# Nanobody design against an LprI-domain protein

The binder covers a mostly helical, partly acidic surface and a neighbouring loop on the lysozyme inhibitor LprI N-terminal domain-containing protein of Pseudoroseomonas wenyumeiae. Structures and binding changes alike come from a computational model that assesses predicted interfaces, not from measurement.

Target sequence (possibly a single domain): MIALPVGFVALHALPVPAQAAPPAAETDAELLALCRRYMTAERRYTFLCDQEEIAQEAGQKEREARIGDLIRRAVEYQQDLLAQIVDTPARTVGGVRAKAKVCMSRVQTWATGSVMESDQPMWSLCRDLLGYDPGESAA

Starting nanobody: QVQLVESGGGLVQPRGSLRLSCAASGFKGRIERTSWYRQAPGKEREMVSTINFRFLTINYSDSVKGRFTISRDNAKNTVYLHMNSLKPEDTAVYYCNARRGRYSPWGQGTQVTVSS

Here is the predicted structure of the unmutated complex.
């Protein structure tokens, strides 16, 4: 699609002048977008790991190698997103909750399901930030 | 088929040292994390140490912190547990556990006995 210059569109559009800026409001649009991208990449990471295991069990060495490369890139992408999330302050409760979801996805558990000791403070805070209705999933 | 084989266990005197090995086969060069656990007679399996290659972190249980060190030899796809200053309470069967996505197999264990 060819993008038209703004001036050209203004010459042919109905006279809708620049509207007054909406009232100032706290917004976390940039942070929310970063966190959404991070969580999408987390789901992709999980999917790719499952596909890598399937390819390995099937003896599909070339497919397994390609998936391994995708996983490596996904990890690098998530590291990059995390650095940006860390550097972006939350201004709203929604932004704080979005950061908490990212943090929760990084909580490590032992094979027994227990949260690792070093992550327990983070887990406890994120659990509280995300859930005041634990009987009904926020998902 | 993925298999984990622990080795390096044995009988050792107090304040002695051992190095345990966890060799992975069937994991074609990518493991998210490898962990050590132990189970003493009459006790539940407890966490010892973990190394996470995705998040680049190392964790130790309080009972072994400062005495045990976890490391990896990338060339051999092997994770080690270096145990120093061993005590009789470290006597247990030591198990490794590796994680790759949702797949998290266990080894069969290696016995460590610290004489009293």
């Amino acid at each position: 699609m060819i993008a038209l210059p703004v001036g050209f569109v203004a010459l042919h559009a109905l006279p809708v002048p620049a509207q007054a800026a909406p009232p100032a409001a706290e917004t976390d649009a940039e942070l929310l977008a970063l966190c959404r991208r991070y969580m999408t990449a987390e789901r992709r990471y999980t999917f790719l790991c499952d596909q890598e295991e399937i390819a390995q069990e099937a003896g599909q060495k070339e497919r397994e190698a390609r998936i391994g490369d995708l996983i490596r890139r996904a990890v690098e992408y998530q590291q990059d997103l995390l650095a940006q999330i860390v550097d972006t302050p939350a201004r709203t409760v929604g932004g704080v909750r979005a950061k908490a979801k990212v943090c929760m996805s990084r909580v490590q558990t032992w094979a027994t399901g227990s949260v690792m000791e070093s992550d327990q403070p983070m887990w406890s805070l994120c659990r509280d930030l995300l859930g005041y209705d634990p009987g009904e999933s926020a998902a | 088929q993925v298999q984990l084989v622990e080795s390096g266990g044995g009988l050792v005197q107090p304040r002695g040292s051992l190095r345990l090995s966890c060799a992975a086969s069937g994991f074609k060069g990518r493991i998210e994390r490898t962990s050590w656990y132990r189970q003493a007679p009459g006790k539940e399996r407890e966490m010892v140490s973990t190394i996470n290659f995705r998040f680049l972190t190392i964790n130790y249980s309080d009972s072994v912190k400062g005495r045990f060190t976890i490391s990896r030899d990338n060339a051999k796809n092997t994770v080690y547990l270096h145990m120093n200053s061993l005590k009789p309470e470290d006597t247990a069967v030591y198990y490794c556990n590796a994680r790759r996505g949702r797949y998290s197999p266990w080894g069969q264990g290696t016995q460590v006995t610290v004489s009293s």

Numbering is sequential along each chain, not an antibody scheme. The nanobody's CDR1 and CDR3 face the target's helices, including the acidic stretch around D50, E52 and E53. CDR2 reaches from target E42 to the loop carrying Q108 and W110, which framework residues also cover. The starting design is the current lead until a variant replaces it.

## CDR2 between the helices and the loop

Round 1 combines R54->I in CDR2 with R99->D in CDR3 and is predicted to bind far more weakly. Binder R54 forms a salt bridge with target E42, lies against Y45 and V75, and hydrogen-bonds to Q78, while binder R99 only grazes target T109. Isoleucine cannot supply those polar bonds, but the variant has no reliable pose and either edit could be responsible.

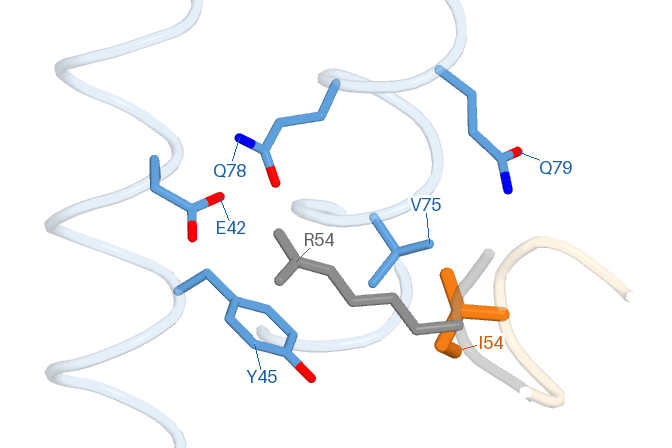
R54->I overlaid on the lead's pose near target E42, Y45, V75 and Q78, with the old side chain gray, the new one orange and the target blue. The close-ups each come from a single predicted structure, whose polar contacts are dashed; some don't hold up in repeat predictions, and the text doesn't count them.

In round 2, N52->W is computed to be highly unfavorable. Binder N52 sits against target Q108 and hydrogen-bonds to it. With tryptophan, no dependable complex emerges, possibly because the large ring crowds a space suited to a small amide.

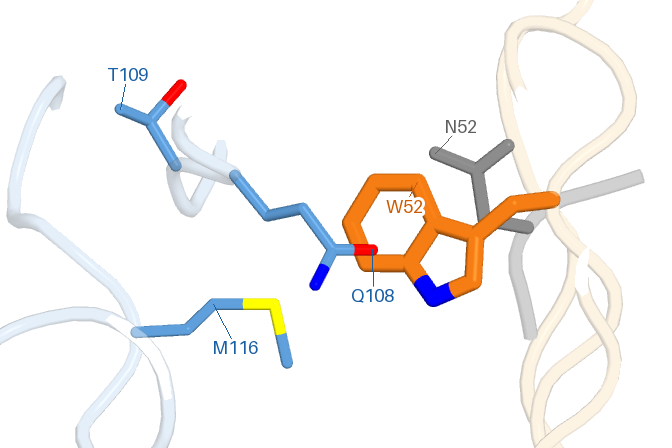
N52->W beside target Q108, T109 and M116.

Round 3 tries R54->N alone, which is expected to reduce affinity sharply. The model cannot place this variant with confidence. Asparagine is polar but short and neutral, so it probably cannot replace the arginine's link to target E42.

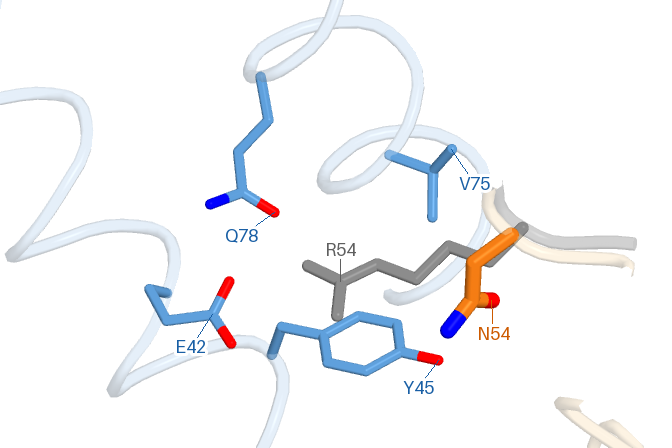
R54->N superposed on the lead, with target E42, Y45, V75 and Q78.

T50->K and F55->Y, paired in round 4, badly underperform in silico. Binder T50 rests on target W110 and M116, and binder F55 on target R106 and Q108. A charged lysine seems ill suited to the first, largely nonpolar site, though without a trustworthy pose the added tyrosine hydroxyl cannot be cleared.

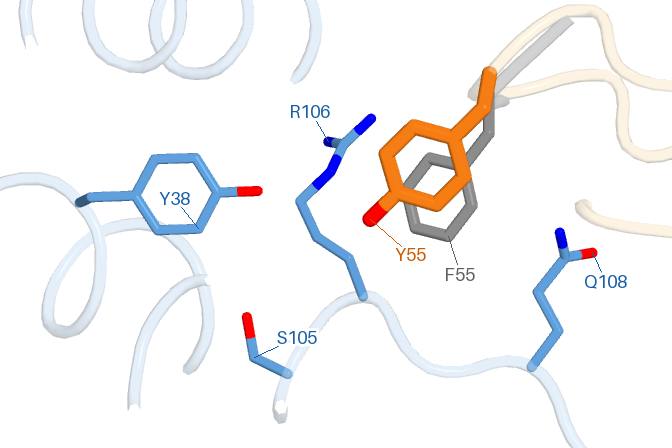
F55->Y overlaid near target Y38, S105, R106 and Q108.

Round 5 brings N52->Y with R54->W and is predicted to weaken binding greatly. Bulky rings replace both the amide at target Q108 and the positive charge at target E42. The binding mode is unresolved, and the effects of the edits cannot be separated.

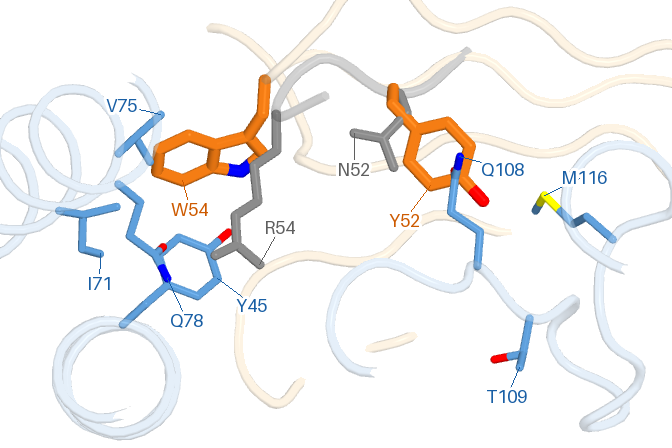
N52->Y and R54->W in the lead's pose, near target Y45, V75 and Q108.

## CDR3 and the acidic helix

With G101->Y and Y103->T, round 6 is predicted to bind more tightly. Binder G101 hardly reaches target C49, whereas the tyrosine covers T46, C49 and D50, and its backbone hydrogen-bonds to E53. The threonine gives up most of the old contact between binder Y103 and target E53. Nearby, binder R100 loses its salt bridge to target E52, while binder R102 gains a backbone bond to E53.

Filling the space beside the glycine is a plausible explanation, although neither edit is tested alone. Both are carried forward in the current lead.

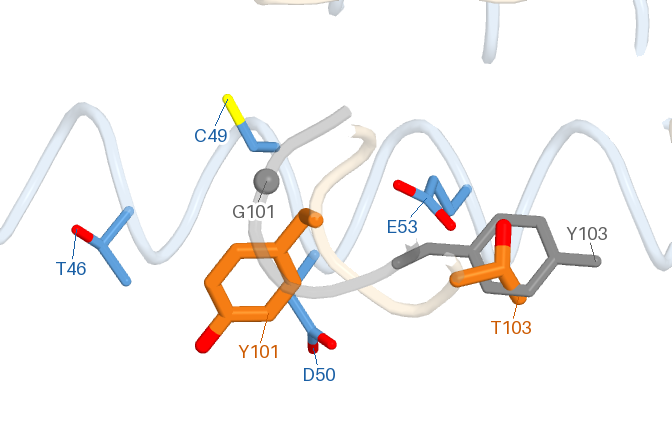
G101->Y and Y103->T with target T46, C49, D50 and E53.

Round 7, F27->L in CDR1 with Y101->F, leaves predicted binding about the same. Leucine drops a marginal contact with target Q56. Phenylalanine still covers target T46, C49 and D50, though the backbone bond to E53 disappears. This suggests that the ring matters more than its hydroxyl. The current lead is unchanged.

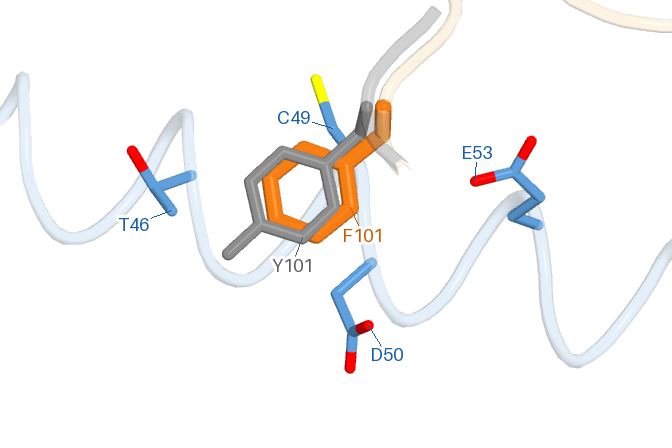
Y101->F against target T46, C49, D50 and E53.

In round 8, N52->L plus R102->E is computed to be strongly unfavorable. Leucine still touches target Q108, but its side chain cannot hydrogen-bond. Binder R102 has a salt bridge to target D50 and contacts with E53 and I54, none of which glutamate keeps. Repulsion from the acidic helix and the lost bond to Q108 may both contribute.

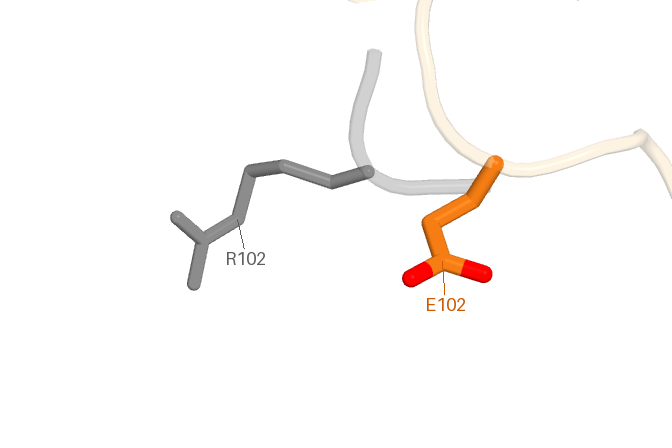
R102->E with the old binder laid onto the new pose and no target residue close enough to draw.

Round 9 pairs F55->K with R102->P and underperforms in silico. The nanobody docks differently: the lysine forms a salt bridge with target E53, away from the phenylalanine's place on R106 and Q108. Proline makes no lasting contact, so the arginine's bridge to target D50 is gone. A new salt bridge in a shifted pose apparently does not repay these losses.

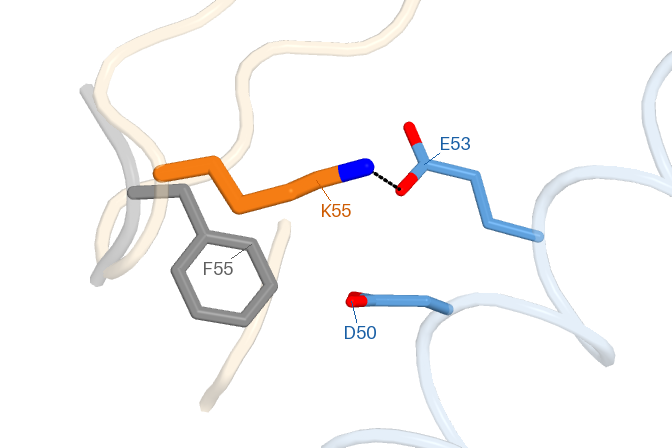
F55->K near target D50 and E53, with the old binder laid onto the new pose.

## CDR2 at target E42

R54->T, in round 10, is predicted to bind much more weakly. No convincing pose is found. Threonine lacks the charge that pairs with target E42, and probably also the length to lie along Y45 and reach Q78.

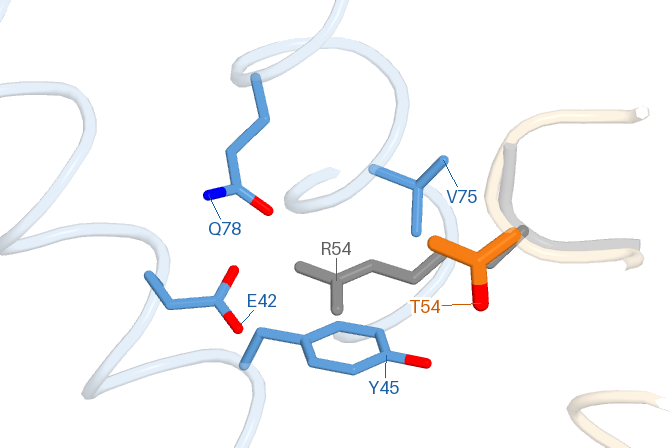
R54->T overlaid near target E42, Y45, V75 and Q78.

Round 11 combines N52->D with R54->T and is expected to reduce affinity greatly. Aspartate keeps the asparagine's size but cannot donate a side-chain hydrogen bond to target Q108. The complex is uncertain, and since R54->T alone does similar damage, little can be learned about the aspartate.

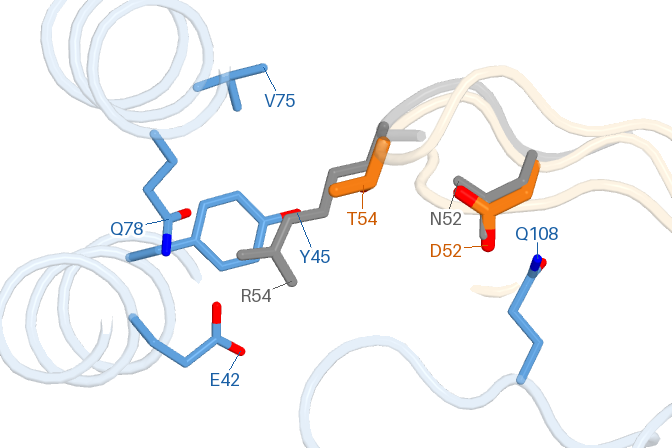
N52->D and R54->T in the lead's pose, with target E42, Y45 and Q108.

In round 12, R54->N with N97->Y in CDR3 is predicted to weaken binding severely. Binder N97 only brushes target A111. Whatever the larger tyrosine might add there, it does not restore a credible pose once the charge facing target E42 is removed.

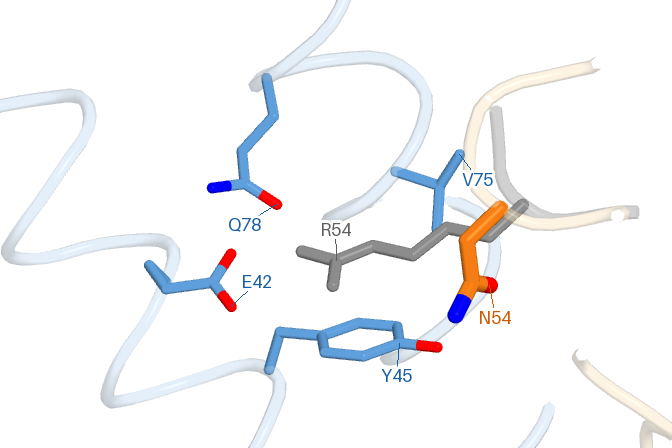
R54->N laid onto the lead, beside target E42, Y45, V75 and Q78.

## CDR1 and CDR3 around target E52

Round 13 introduces R30->F, which outperforms the current lead in silico. The arginine touches target I71, forms a salt bridge with E52 and hydrogen-bonds to the G68 backbone. Phenylalanine instead nestles against target Y45, I71 and R72, with a backbone bond to E52. Binder G26 and K28 also gain backbone bonds, to target Q56 and E64 respectively.

A ring seems to suit this partly nonpolar patch well enough to outweigh the lost salt bridge. The edit joins the current lead.

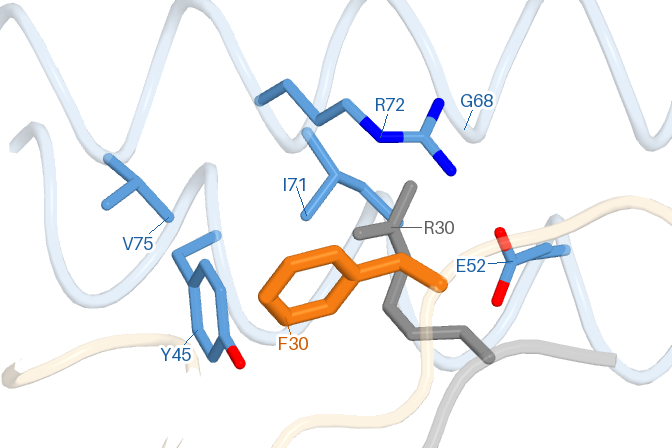
R30->F among target Y45, E52, G68, I71 and R72.

R100->H, in round 14, is computed to be unfavorable. The arginine forms salt bridges with target E52 and E53 and hydrogen-bonds to Q56. Histidine, shorter and mostly neutral, manages only a hydrogen bond to E52, and the backbone bonds from binder G26 and R102 lapse too. This acidic cluster appears to favor a long, positive side chain.

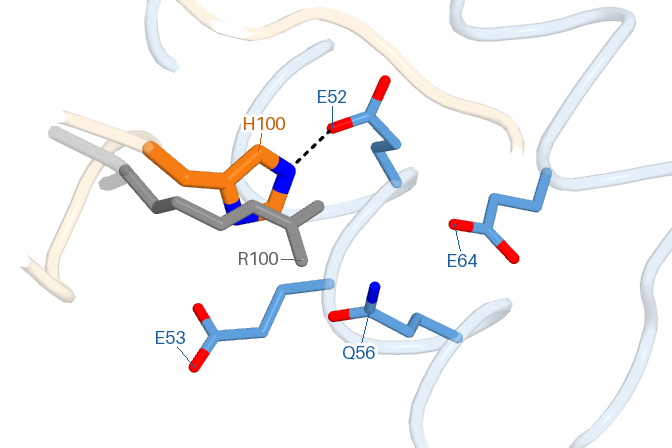
R100->H facing target E52, E53, Q56 and E64.

## CDR1 and CDR2 along the helices

Round 15 makes K28->T and R54->K, with essentially no change in expected affinity. Binder K28 lies across target K61, E64 and A65; threonine trades that packing for hydrogen bonds to E64 and the K61 backbone. Lysine at binder position 54 keeps the salt bridge to target E42 and the contact with Y45 and V75, while a backbone bond to Q79 replaces the bond to Q78. Neither edit is kept.

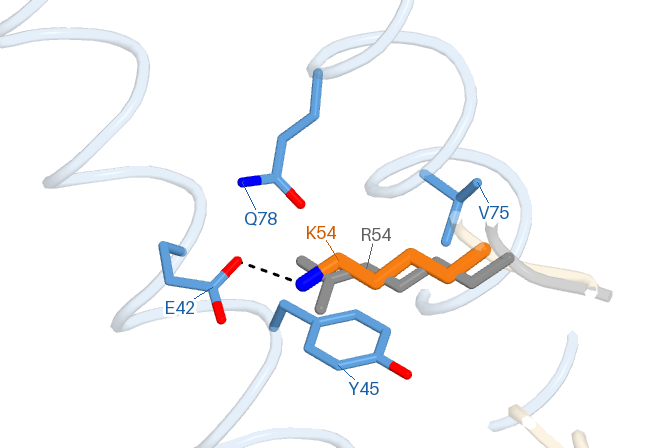
R54->K with target E42, Y45, V75 and Q78.

In round 16, R54->K with L56->F performs about as well in silico as the current lead. Lysine again pairs with target E42. Binder L56 has no persistent contact, whereas phenylalanine reaches target V75 and Q79. The contacts do not explain why this brings no gain, and the lead stays.

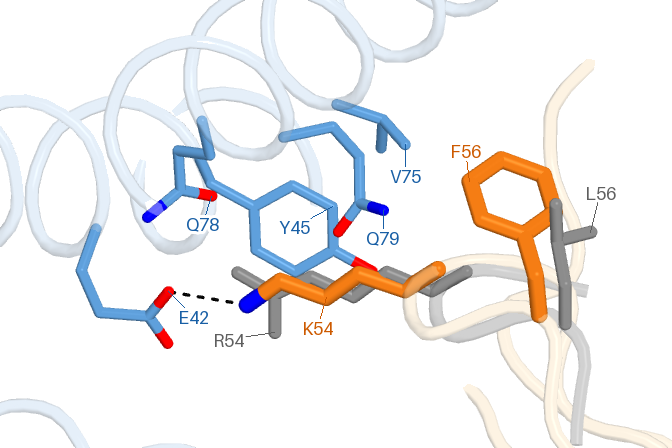
R54->K and L56->F near target E42, Y45, V75 and Q79.

R54->K alone, in round 17, is computed to be roughly neutral and is not adopted. Lysine preserves the salt bridge to target E42 and the packing on Y45 and V75, but loses the bond to Q78. That bond therefore looks dispensable when a long, positive side chain remains.

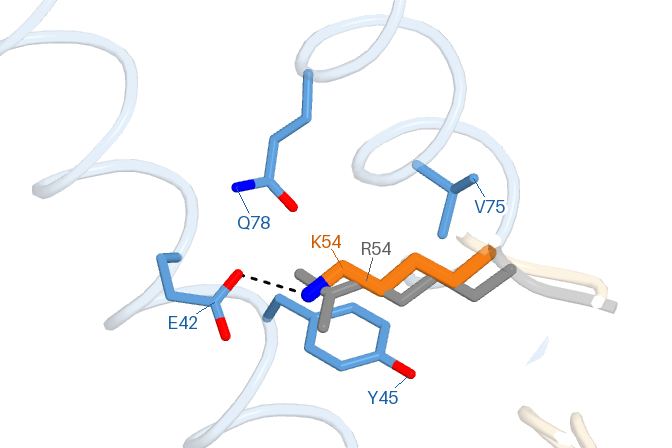
R54->K beside target E42, Y45, V75 and Q78.

Round 18 applies R54->N to the current lead and is predicted to bind far more weakly. As in round 3, the pose is unreliable. The contacts added in CDR1 and CDR3 apparently cannot make up for losing the long, charged side chain at target E42.

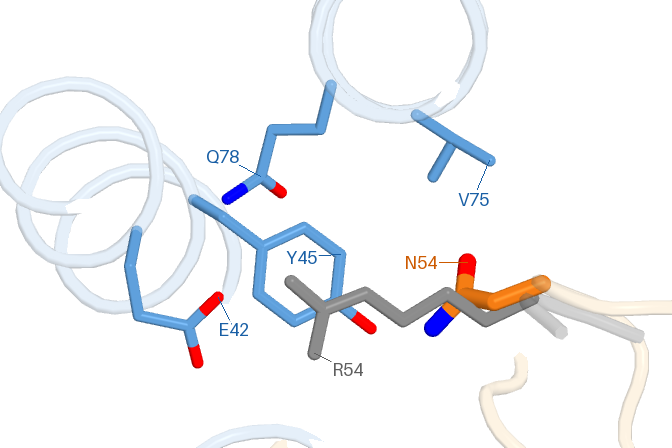
R54->N overlaid on the lead, near target E42, Y45, V75 and Q78.

## What the target favors

The best design overall comes from round 13 and carries R30->F, G101->Y and Y103->T. It is predicted to bind far more tightly than the start, with a confidently modelled interface.

Final nanobody: QVQLVESGGGLVQPRGSLRLSCAASGFKGFIERTSWYRQAPGKEREMVSTINFRFLTINYSDSVKGRFTISRDNAKNTVYLHMNSLKPEDTAVYYCNARRYRTSPWGQGTQVTVSS

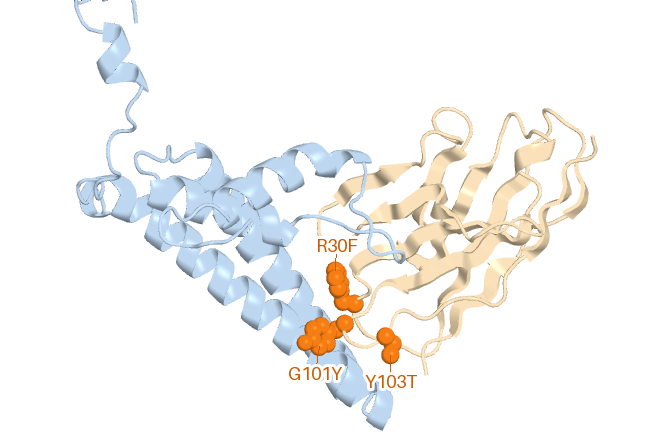
The final complex, with the target pale blue, the binder pale orange and the side chains that differ from the start as orange spheres.

The predictions favor arginine or lysine at binder position 54, reaching past target Y45 to E42. They also favor keeping binder R100 and R102 against the acidic D50, E52 and E53, though R102 is only changed alongside other edits. Aromatic rings suit binder position 30, against target Y45, I71 and R72, and apparently position 101, over target T46, C49 and D50.

At the target's loop, the predictions support keeping the small, polar N52 beside Q108 and, less certainly, binder T50 and F55. Binder Y37 and M47 cover target W110 but remain untested. The changes to avoid are an uncharged residue at binder position 54, bulk at 52, and loss of positive charge where CDR3 meets the acidic helix.